# A nanobody against a Nitrosomonas phosphate-binding protein

The surface this nanobody covers is made of a short strand, parts of two helices and the loops beside them, with hydrophobic side chains lying among polar and charged ones. It belongs to the substrate-binding protein of a phosphate ABC transporter from Nitrosomonas sp., possibly a single domain of it. All structures and outcomes here come from a predictive model, and no binding has been measured.

Target sequence: MLPANVAADIVVVVNAENEIDTLTKRQVIDLYMGRNAYFPDGTRTLRFDQPSDSTVRADFYHHLTQMKLPSINAYWARLIFTGRSSAPVPLSGDQEMLEVIENNKYAIGYLNKGSVNNRVKVVFELNSNEIE

Starting nanobody: QVQLQESGGGLVQAGGSLRLSCAASGSISSFPAAGWYRQAPGKQREFVAISYEGNNLYAGSVKGRFTISRDNAKNTVYLQMNSLEPEDTAVYYCNVGQFLDSYWGQGTQVTVSA

The two are predicted to dock like this:
């Protein structure tokens, strides 16, 4: 049995009451690399991360940036040291991610697509099958 | 390098209140996140509340009943717990953190009797 698709099934989610329905890949990258702190409507994001050594986090950053976790970790260490930005706050996994997102209007996070429930809103999919 | 010590736990009847304190041995003003987690016997540790960049976030089971606050000048994190229920019985841990680095307290027992 060979998988037809090896891309990670990861989705970016926000609170169901958030007015933003979609984000572009560029917008997600800018948020999670500390280049932007705001949703497109100008409200400040509360960014959450998966556990530092988890495969979900590794796949997320790799699919977004083509960087591996040691490079991502070094990047954030430099930004934090210089006071230029604060890193997304690590949570313990998909279930805590869902709970934080569903209860907090300005929270944004990411998790395995199979873990999504109807109390959060998907705004970006890493393995979207977009027409080129 | 920051050490955390929780206090204020104890035995309380359902409907009662407790205030937990978490004293830090050093400055916590540079940490964007401070929070409370809890672990009941035989269960995994679960999120209770986070104060993150000036915003307070709560688990659904405690929202409206618990309030997190932090006093950076006193290097202390608080959890005000009102309308306590037997299901709130757990060891409560405070946490402060920034990227890749987090610090945990030893825990304080909260027991809520019916």
């Amino acid at each position: 049995m060979l998988p037809a698709n090896v891309a990670a099934d990861i989705v970016v989610v926000v609170n169901a009451e958030n007015e933003i329905d979609t984000l572009t890949k560029r917008q997600v990258i800018d948020l999670y690399m500390g280049r932007n702190a705001y949703f497109p409507d100008g409200t400040r994001t509360l960014r959450f991360d998966q556990p530092s050594d988890s495969t979900v986090r590794a796949d997320f950053y790799h699919h977004l940036t083509q960087m591996k976790l040691p490079s991502i970790n070094a990047y954030w260490a430099r930004l934090i040291f210089t006071g230029r930005s604060s890193a997304p706050v690590p949570l313990s996994g998909d279930q805590e991610m869902l709970e934080v997102i569903e209860n907090n209007k300005y929270a944004i996070g990411y998790l395995n697509k199979g873990s999504v429930n109807n109390r959060v809103k998907v705004v970006f999919e890493l393995n979207s099958n977009e027409i080129e | 390098q920051v050490q955390l010590q929780e206090s204020g736990g104890g035995l309380v009847q359902a409907g009662g209140s407790l205030r937990l304190s978490c004293a830090a041995s050093g400055s916590i003003s540079s940490f964007p996140a401070a929070g409370w987690y809890r672990q009941a016997p035989g269960k995994q540790r679960e999120f209770v509340a986070i104060s993150y960049e000036g915003n307070n976030l709560y688990a659904g089971s405690v929202k409206g009943r618990f309030t997190i606050s932090r006093d950076n000048a006193k290097n202390t994190v608080y959890l005000q717990m009102n309308s306590l229920e037997p299901e709130d019985t757990a060891v409560y841990y405070c946490n402060v953190g920034q990227f890749l680095d987090s610090y945990w307290g030893q825990g304080t027992q909260v027991t809520v009797s019916a």

Residues are numbered sequentially along each chain, not by an antibody scheme. Every change is in the nanobody, and each mutant is built from and compared with the baseline, the best design up to that point.

## CDR2 at the strand, CDR3 at the helix

Y52L gives a poorer predicted binder. In the baseline, Tyr52 of CDR2 lies against target Leu46, Phe48 and Val89 and hydrogen-bonds to the backbone of Arg47. With leucine, the model cannot place the nanobody reliably. Leucine is hydrophobic but shorter and not flat, so it may cover this patch less well.

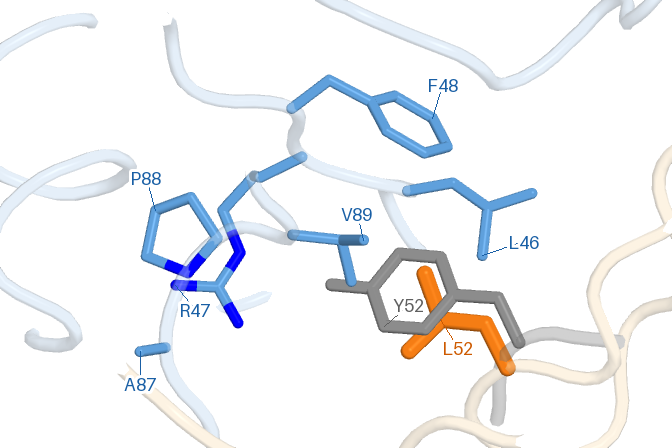
Y52L near target Leu46, Arg47, Phe48 and Val89, with the old side chain in gray, the new one in orange and target residues in blue. Here and below, any dashes link polar atoms that lie close in one sampled model; a bond that most other predictions lack is treated as absent in the text.

With F99T, the modelled interaction gets weaker. Phe99 of CDR3 nestles among target Asn73, Trp76, Ile80 and Ala87, a largely nonpolar site. The mutant's position is uncertain, but a small, polar threonine would probably leave much of that site empty.

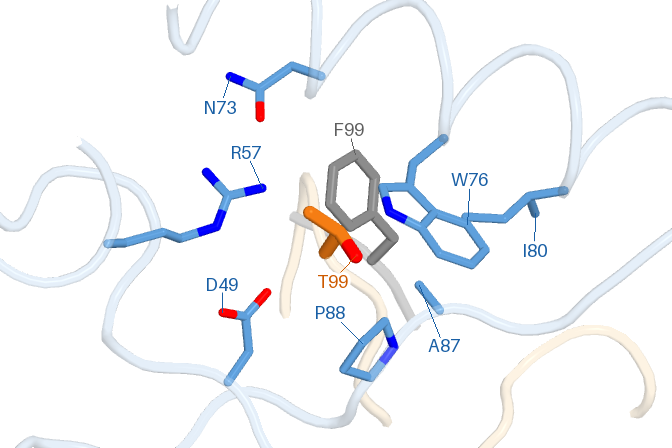
F99T with target Asn73, Trp76, Ile80 and Ala87.

The double mutant Y58V and L100F is less likely to bind, by the model. Tyr58 of CDR2 only grazes target Asn103 and Asn104, while Leu100 of CDR3 rests on target Asn73. No dependable complex emerges, and the effects of the two changes cannot be separated.

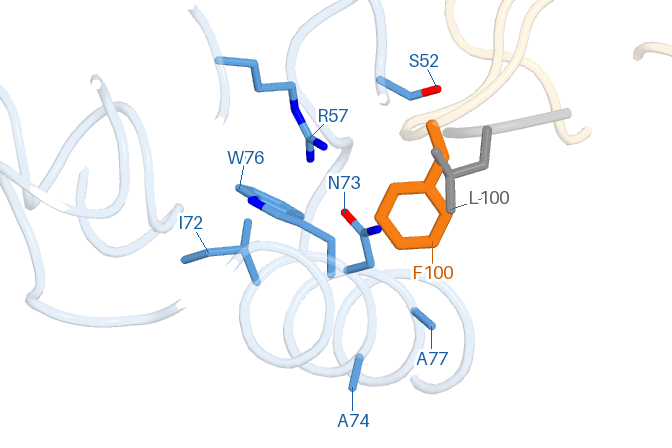
L100F with target Ser52, Asn73 and Trp76.

F99K also weakens the modelled interaction, and leaves the binding mode unresolved. Lysine would bring a flexible, charged chain to where the ring meets target Trp76 and Ile80. Together with the threonine result, this suggests that the site favors a large nonpolar group.

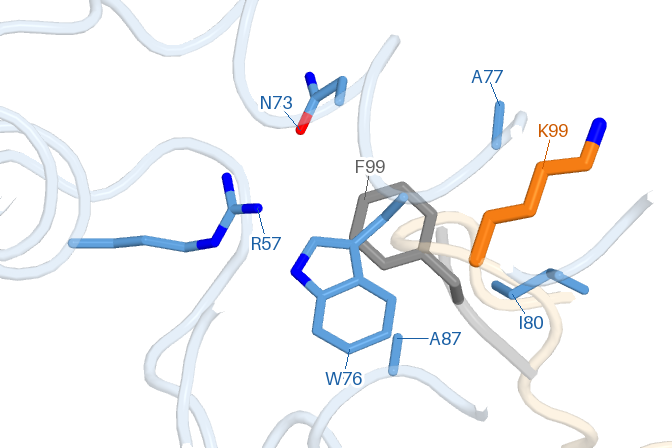
F99K with target Arg57, Asn73, Trp76 and Ile80.

L100R is a poorer predicted binder. The nanobody no longer settles convincingly on the target, although the leucine's contact is only with target Asn73. A long, charged side chain may fit badly here, but the contacts alone do not explain the loss.

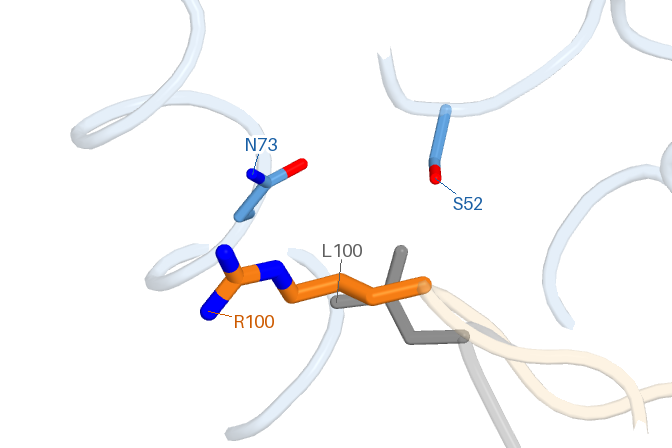
L100R beside target Ser52 and Asn73.

Combining L57K and L100K makes binding less likely, by the model, and no trustworthy arrangement is found. Leu57 of CDR2 sits against target Leu46, Phe48 and Asn104, and Leu100 against target Asn73. Both changes put a charge in place of a nonpolar contact, and either could be responsible.

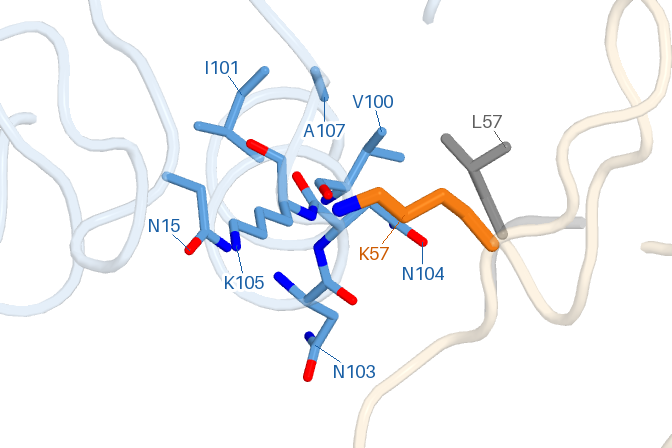
L57K, laid onto the earlier design's pose, near target Val100, Asn103 and Asn104.

When A33F and Y52R are made together, the modelled interaction weakens. Ala33 of CDR1 and Tyr52 both touch target Val89 in the baseline, and the mutant cannot be placed with confidence. Phenylalanine might crowd that spot, or arginine might suit the hydrophobic patch poorly.

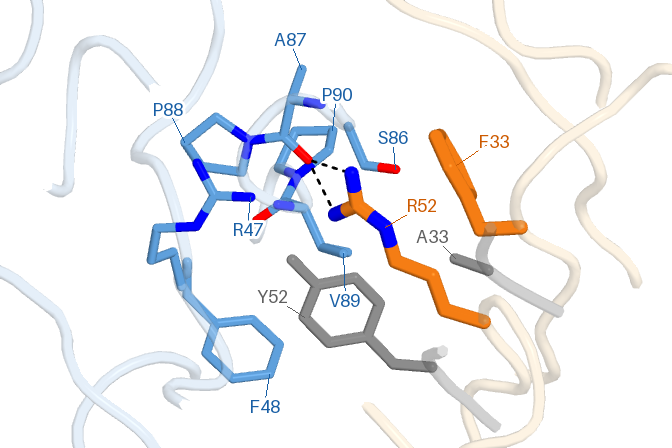
Y52R and A33F around target Arg47, Phe48 and Val89.

## The flank of CDR2 and the base of CDR3

L57I is a better predicted binder and becomes the baseline. Isoleucine keeps the contacts with target Phe48 and Asn104, gives up Leu46, and reaches Val100 and Asn103 on the helix. Branching closer to the backbone seems to put its bulk where that helix can meet it.

The framework contacts shift too. Nanobody Tyr37 now packs against target Glu96, while hydrogen bonds from nanobody Gly60 to target Glu99 and from nanobody Lys63 to the backbone of target Asn103 disappear.

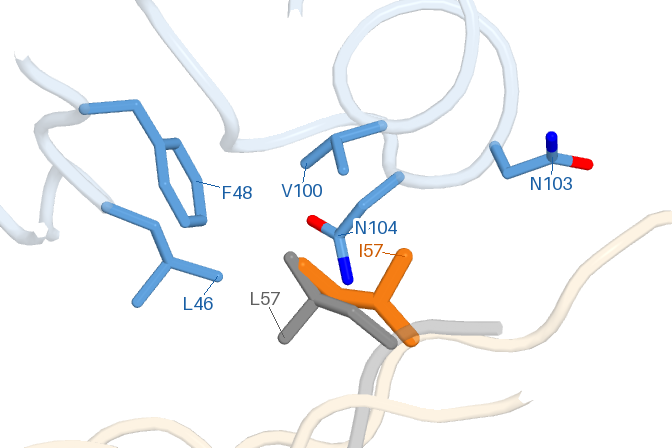
L57I among target Leu46, Phe48, Val100, Asn103 and Asn104.

Adding G97S makes the modelled interaction much stronger, and the change is carried forward. Gly97 of CDR3 has no consistent contact with the target, and serine merely brushes target Val89 and Pro90. So little contact does not explain the size of the gain. Serine allows fewer backbone conformations than glycine and may steady the loop.

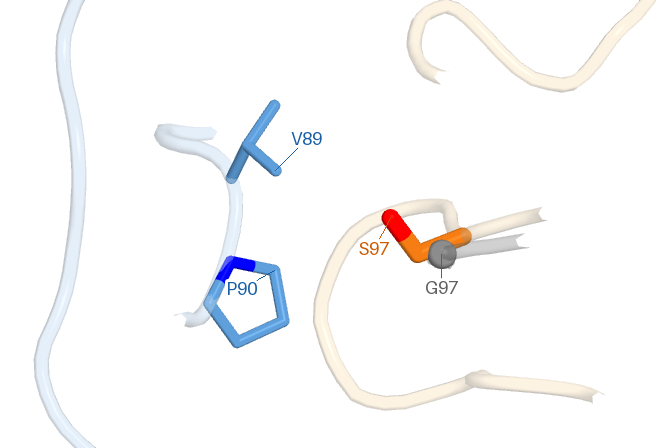
G97S beside target Val89 and Pro90.

A59S leaves predicted binding about the same and is not kept. Either side chain at this CDR2 position only skims target Asn103, so the added hydroxyl apparently has little to do.

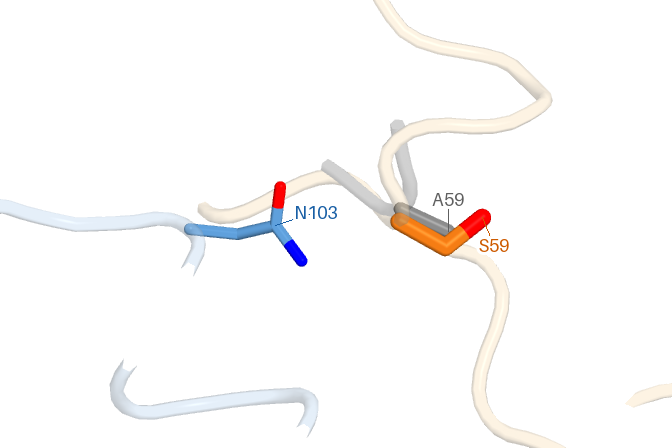
A59S beside target Asn103.

## Around the target's Val89 loop

The mutant with A33L and S102R is more likely to bind, by the model, and both changes join the baseline. Leu33 rests on target Val89, as alanine did, and nanobody Pro32 now meets that valine too. In CDR3, Ser102 has no lasting contact, whereas Arg102 lies along target Pro90 and Leu91, hydrogen-bonds to Ser92 and forms a salt bridge with Glu96. Nanobody Ile57 loses touch with target Phe48.

Arginine is a plausible match, with a long stem for the nonpolar residues and a positive tip for the acid. Neither change is tested alone, however, so the gain belongs to the pair.

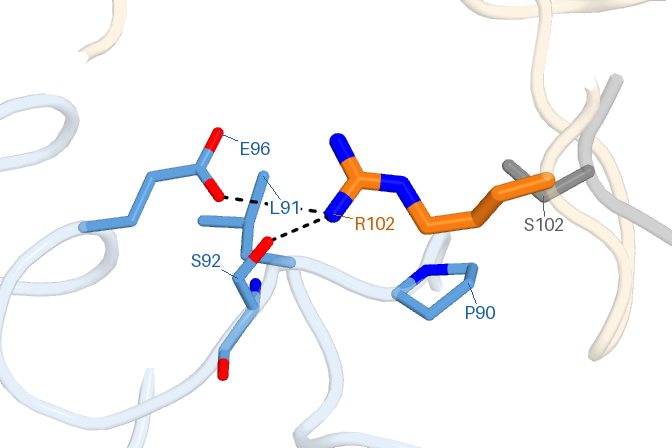
S102R with target Pro90, Leu91, Ser92 and Glu96.

P32I with L33V yields a poorer predicted binder. Val33 still meets target Val89, but Ile32 makes only glancing contact with target Ser86 and Val89, where proline sat firmly on the valine. Nanobody Ile57 regains target Phe48, which is not enough to compensate. The cost may come from losing proline's rigidity, from the shorter side chain at 33, or from both.

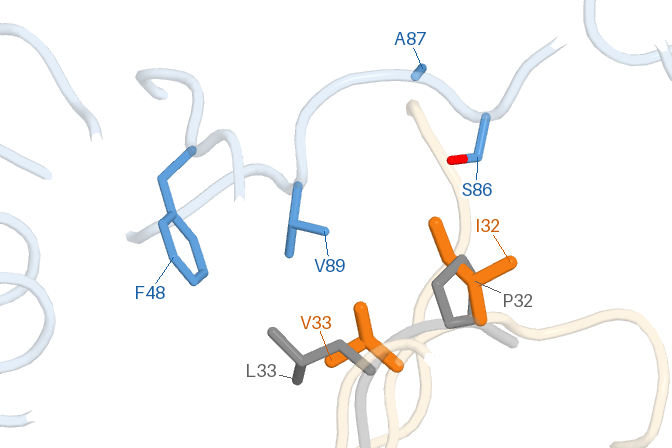
L33V and P32I near target Phe48, Ser86 and Val89.

## Side-chain shape in CDR2 and CDR3

Y52F makes no real difference to the modelled interaction, and the baseline keeps tyrosine. Phenylalanine covers the same target residues, Leu46, Phe48 and Val89, without the hydrogen bond to the Arg47 backbone. The ring therefore appears to matter more than the hydroxyl.

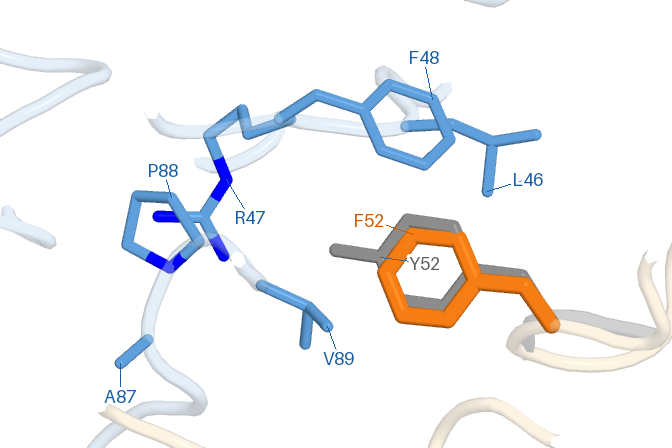
Y52F with target Leu46, Arg47, Phe48 and Val89.

The reversion I57L is a much poorer predicted binder. Leucine holds on to target Asn104 but loses Val100 and Asn103, although framework Phe47 of the nanobody picks up contact with Asn103. The two side chains are isomers, so shape is the likely cause, in agreement with the earlier swap in the other direction.

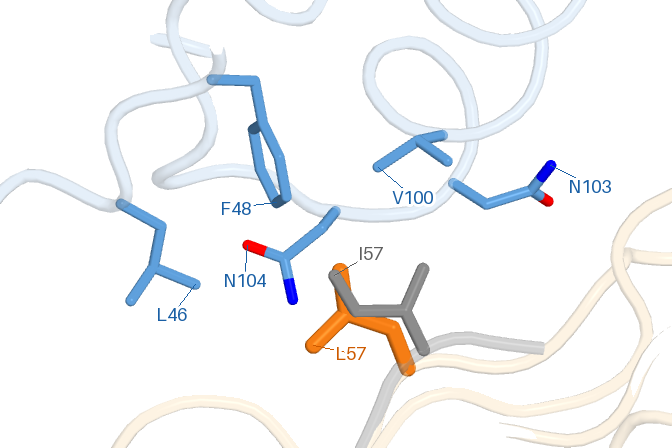
I57L with target Phe48, Val100, Asn103 and Asn104.

With Y52T, binding becomes less likely, by the model. Threonine reaches only target Phe48, giving up Leu46, Val89 and the bond to Arg47. Nanobody Glu53 gains contact with target Leu46, but nanobody Pro32 comes away from target Val89. Like leucine, threonine seems unable to span the patch as an aromatic ring does.

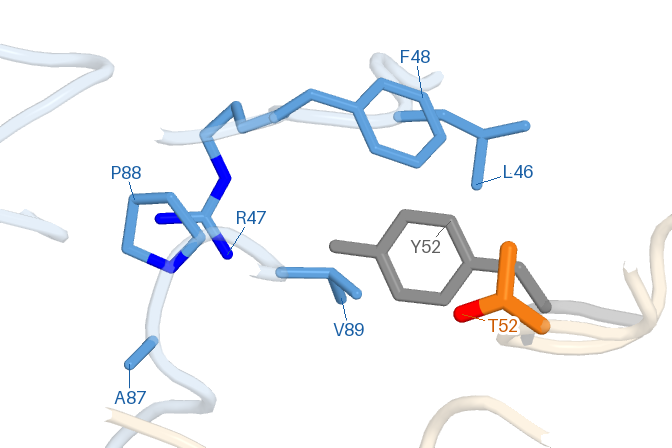
Y52T near target Leu46, Arg47, Phe48 and Val89.

F99N and R102I together make the modelled interaction far weaker, with no reliable placement of the nanobody. They remove the ring lodged among target Asn73, Trp76, Ala77, Ile80 and Ala87, along with the arginine paired with target Glu96. The result fits the other replacements of Phe99, though each change's share is unknown.

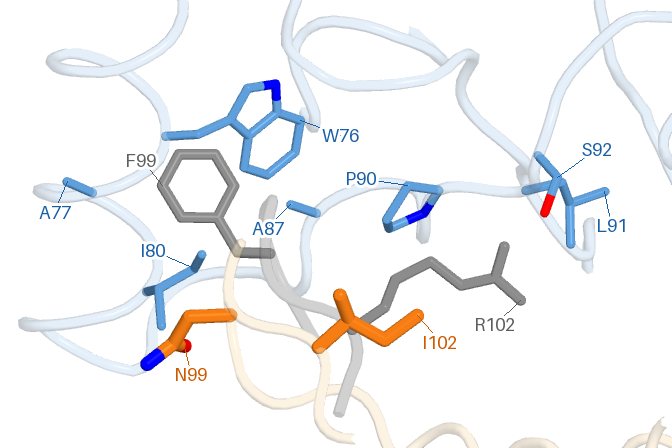
F99N and R102I, laid onto the earlier design's pose, near target Trp76, Ile80, Pro90 and Ser92.

Predicted binding is essentially unchanged by Y58F, which is not adopted. Both rings have only marginal contact with target Asn103, so the hydroxyl looks dispensable.

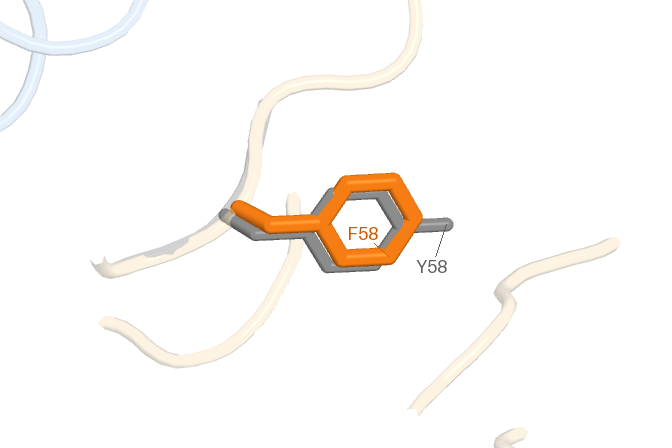
Y58F, with no target residue close enough to be drawn.

## The whole interface

The best design carries A33L, L57I, G97S and S102R. It is a far better predicted binder than the starting nanobody, and the model is confident of its interface.

Final nanobody: QVQLQESGGGLVQAGGSLRLSCAASGSISSFPLAGWYRQAPGKQREFVAISYEGNNIYAGSVKGRFTISRDNAKNTVYLQMNSLEPEDTAVYYCNVSQFLDRYWGQGTQVTVSA

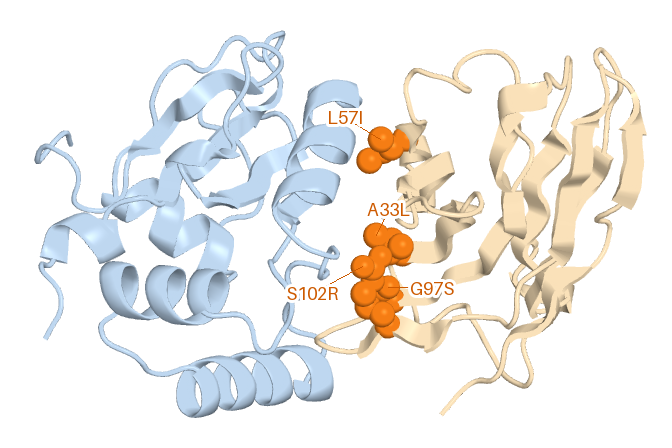
The final complex, with the target in pale blue, the nanobody in pale orange and the side chains that differ from the start as orange spheres.

The predictions favor two aromatic anchors on the nanobody: Phe99 against target Trp76 and Ile80, and tyrosine or phenylalanine at 52 across target Leu46, Phe48 and Val89. They prefer isoleucine to leucine at 57, facing target Val100 and Asn103, and serine to glycine at 97. Leu33 on target Val89 and Arg102 reaching target Glu96 are favored as a pair, with Pro32 and Leu100 best left in place. Nanobody positions 58 and 59 tolerate the conservative changes tried.

By the model, the things to avoid are nonaromatic replacements at 52 or 99, a return to leucine at 57, and arginine at 100.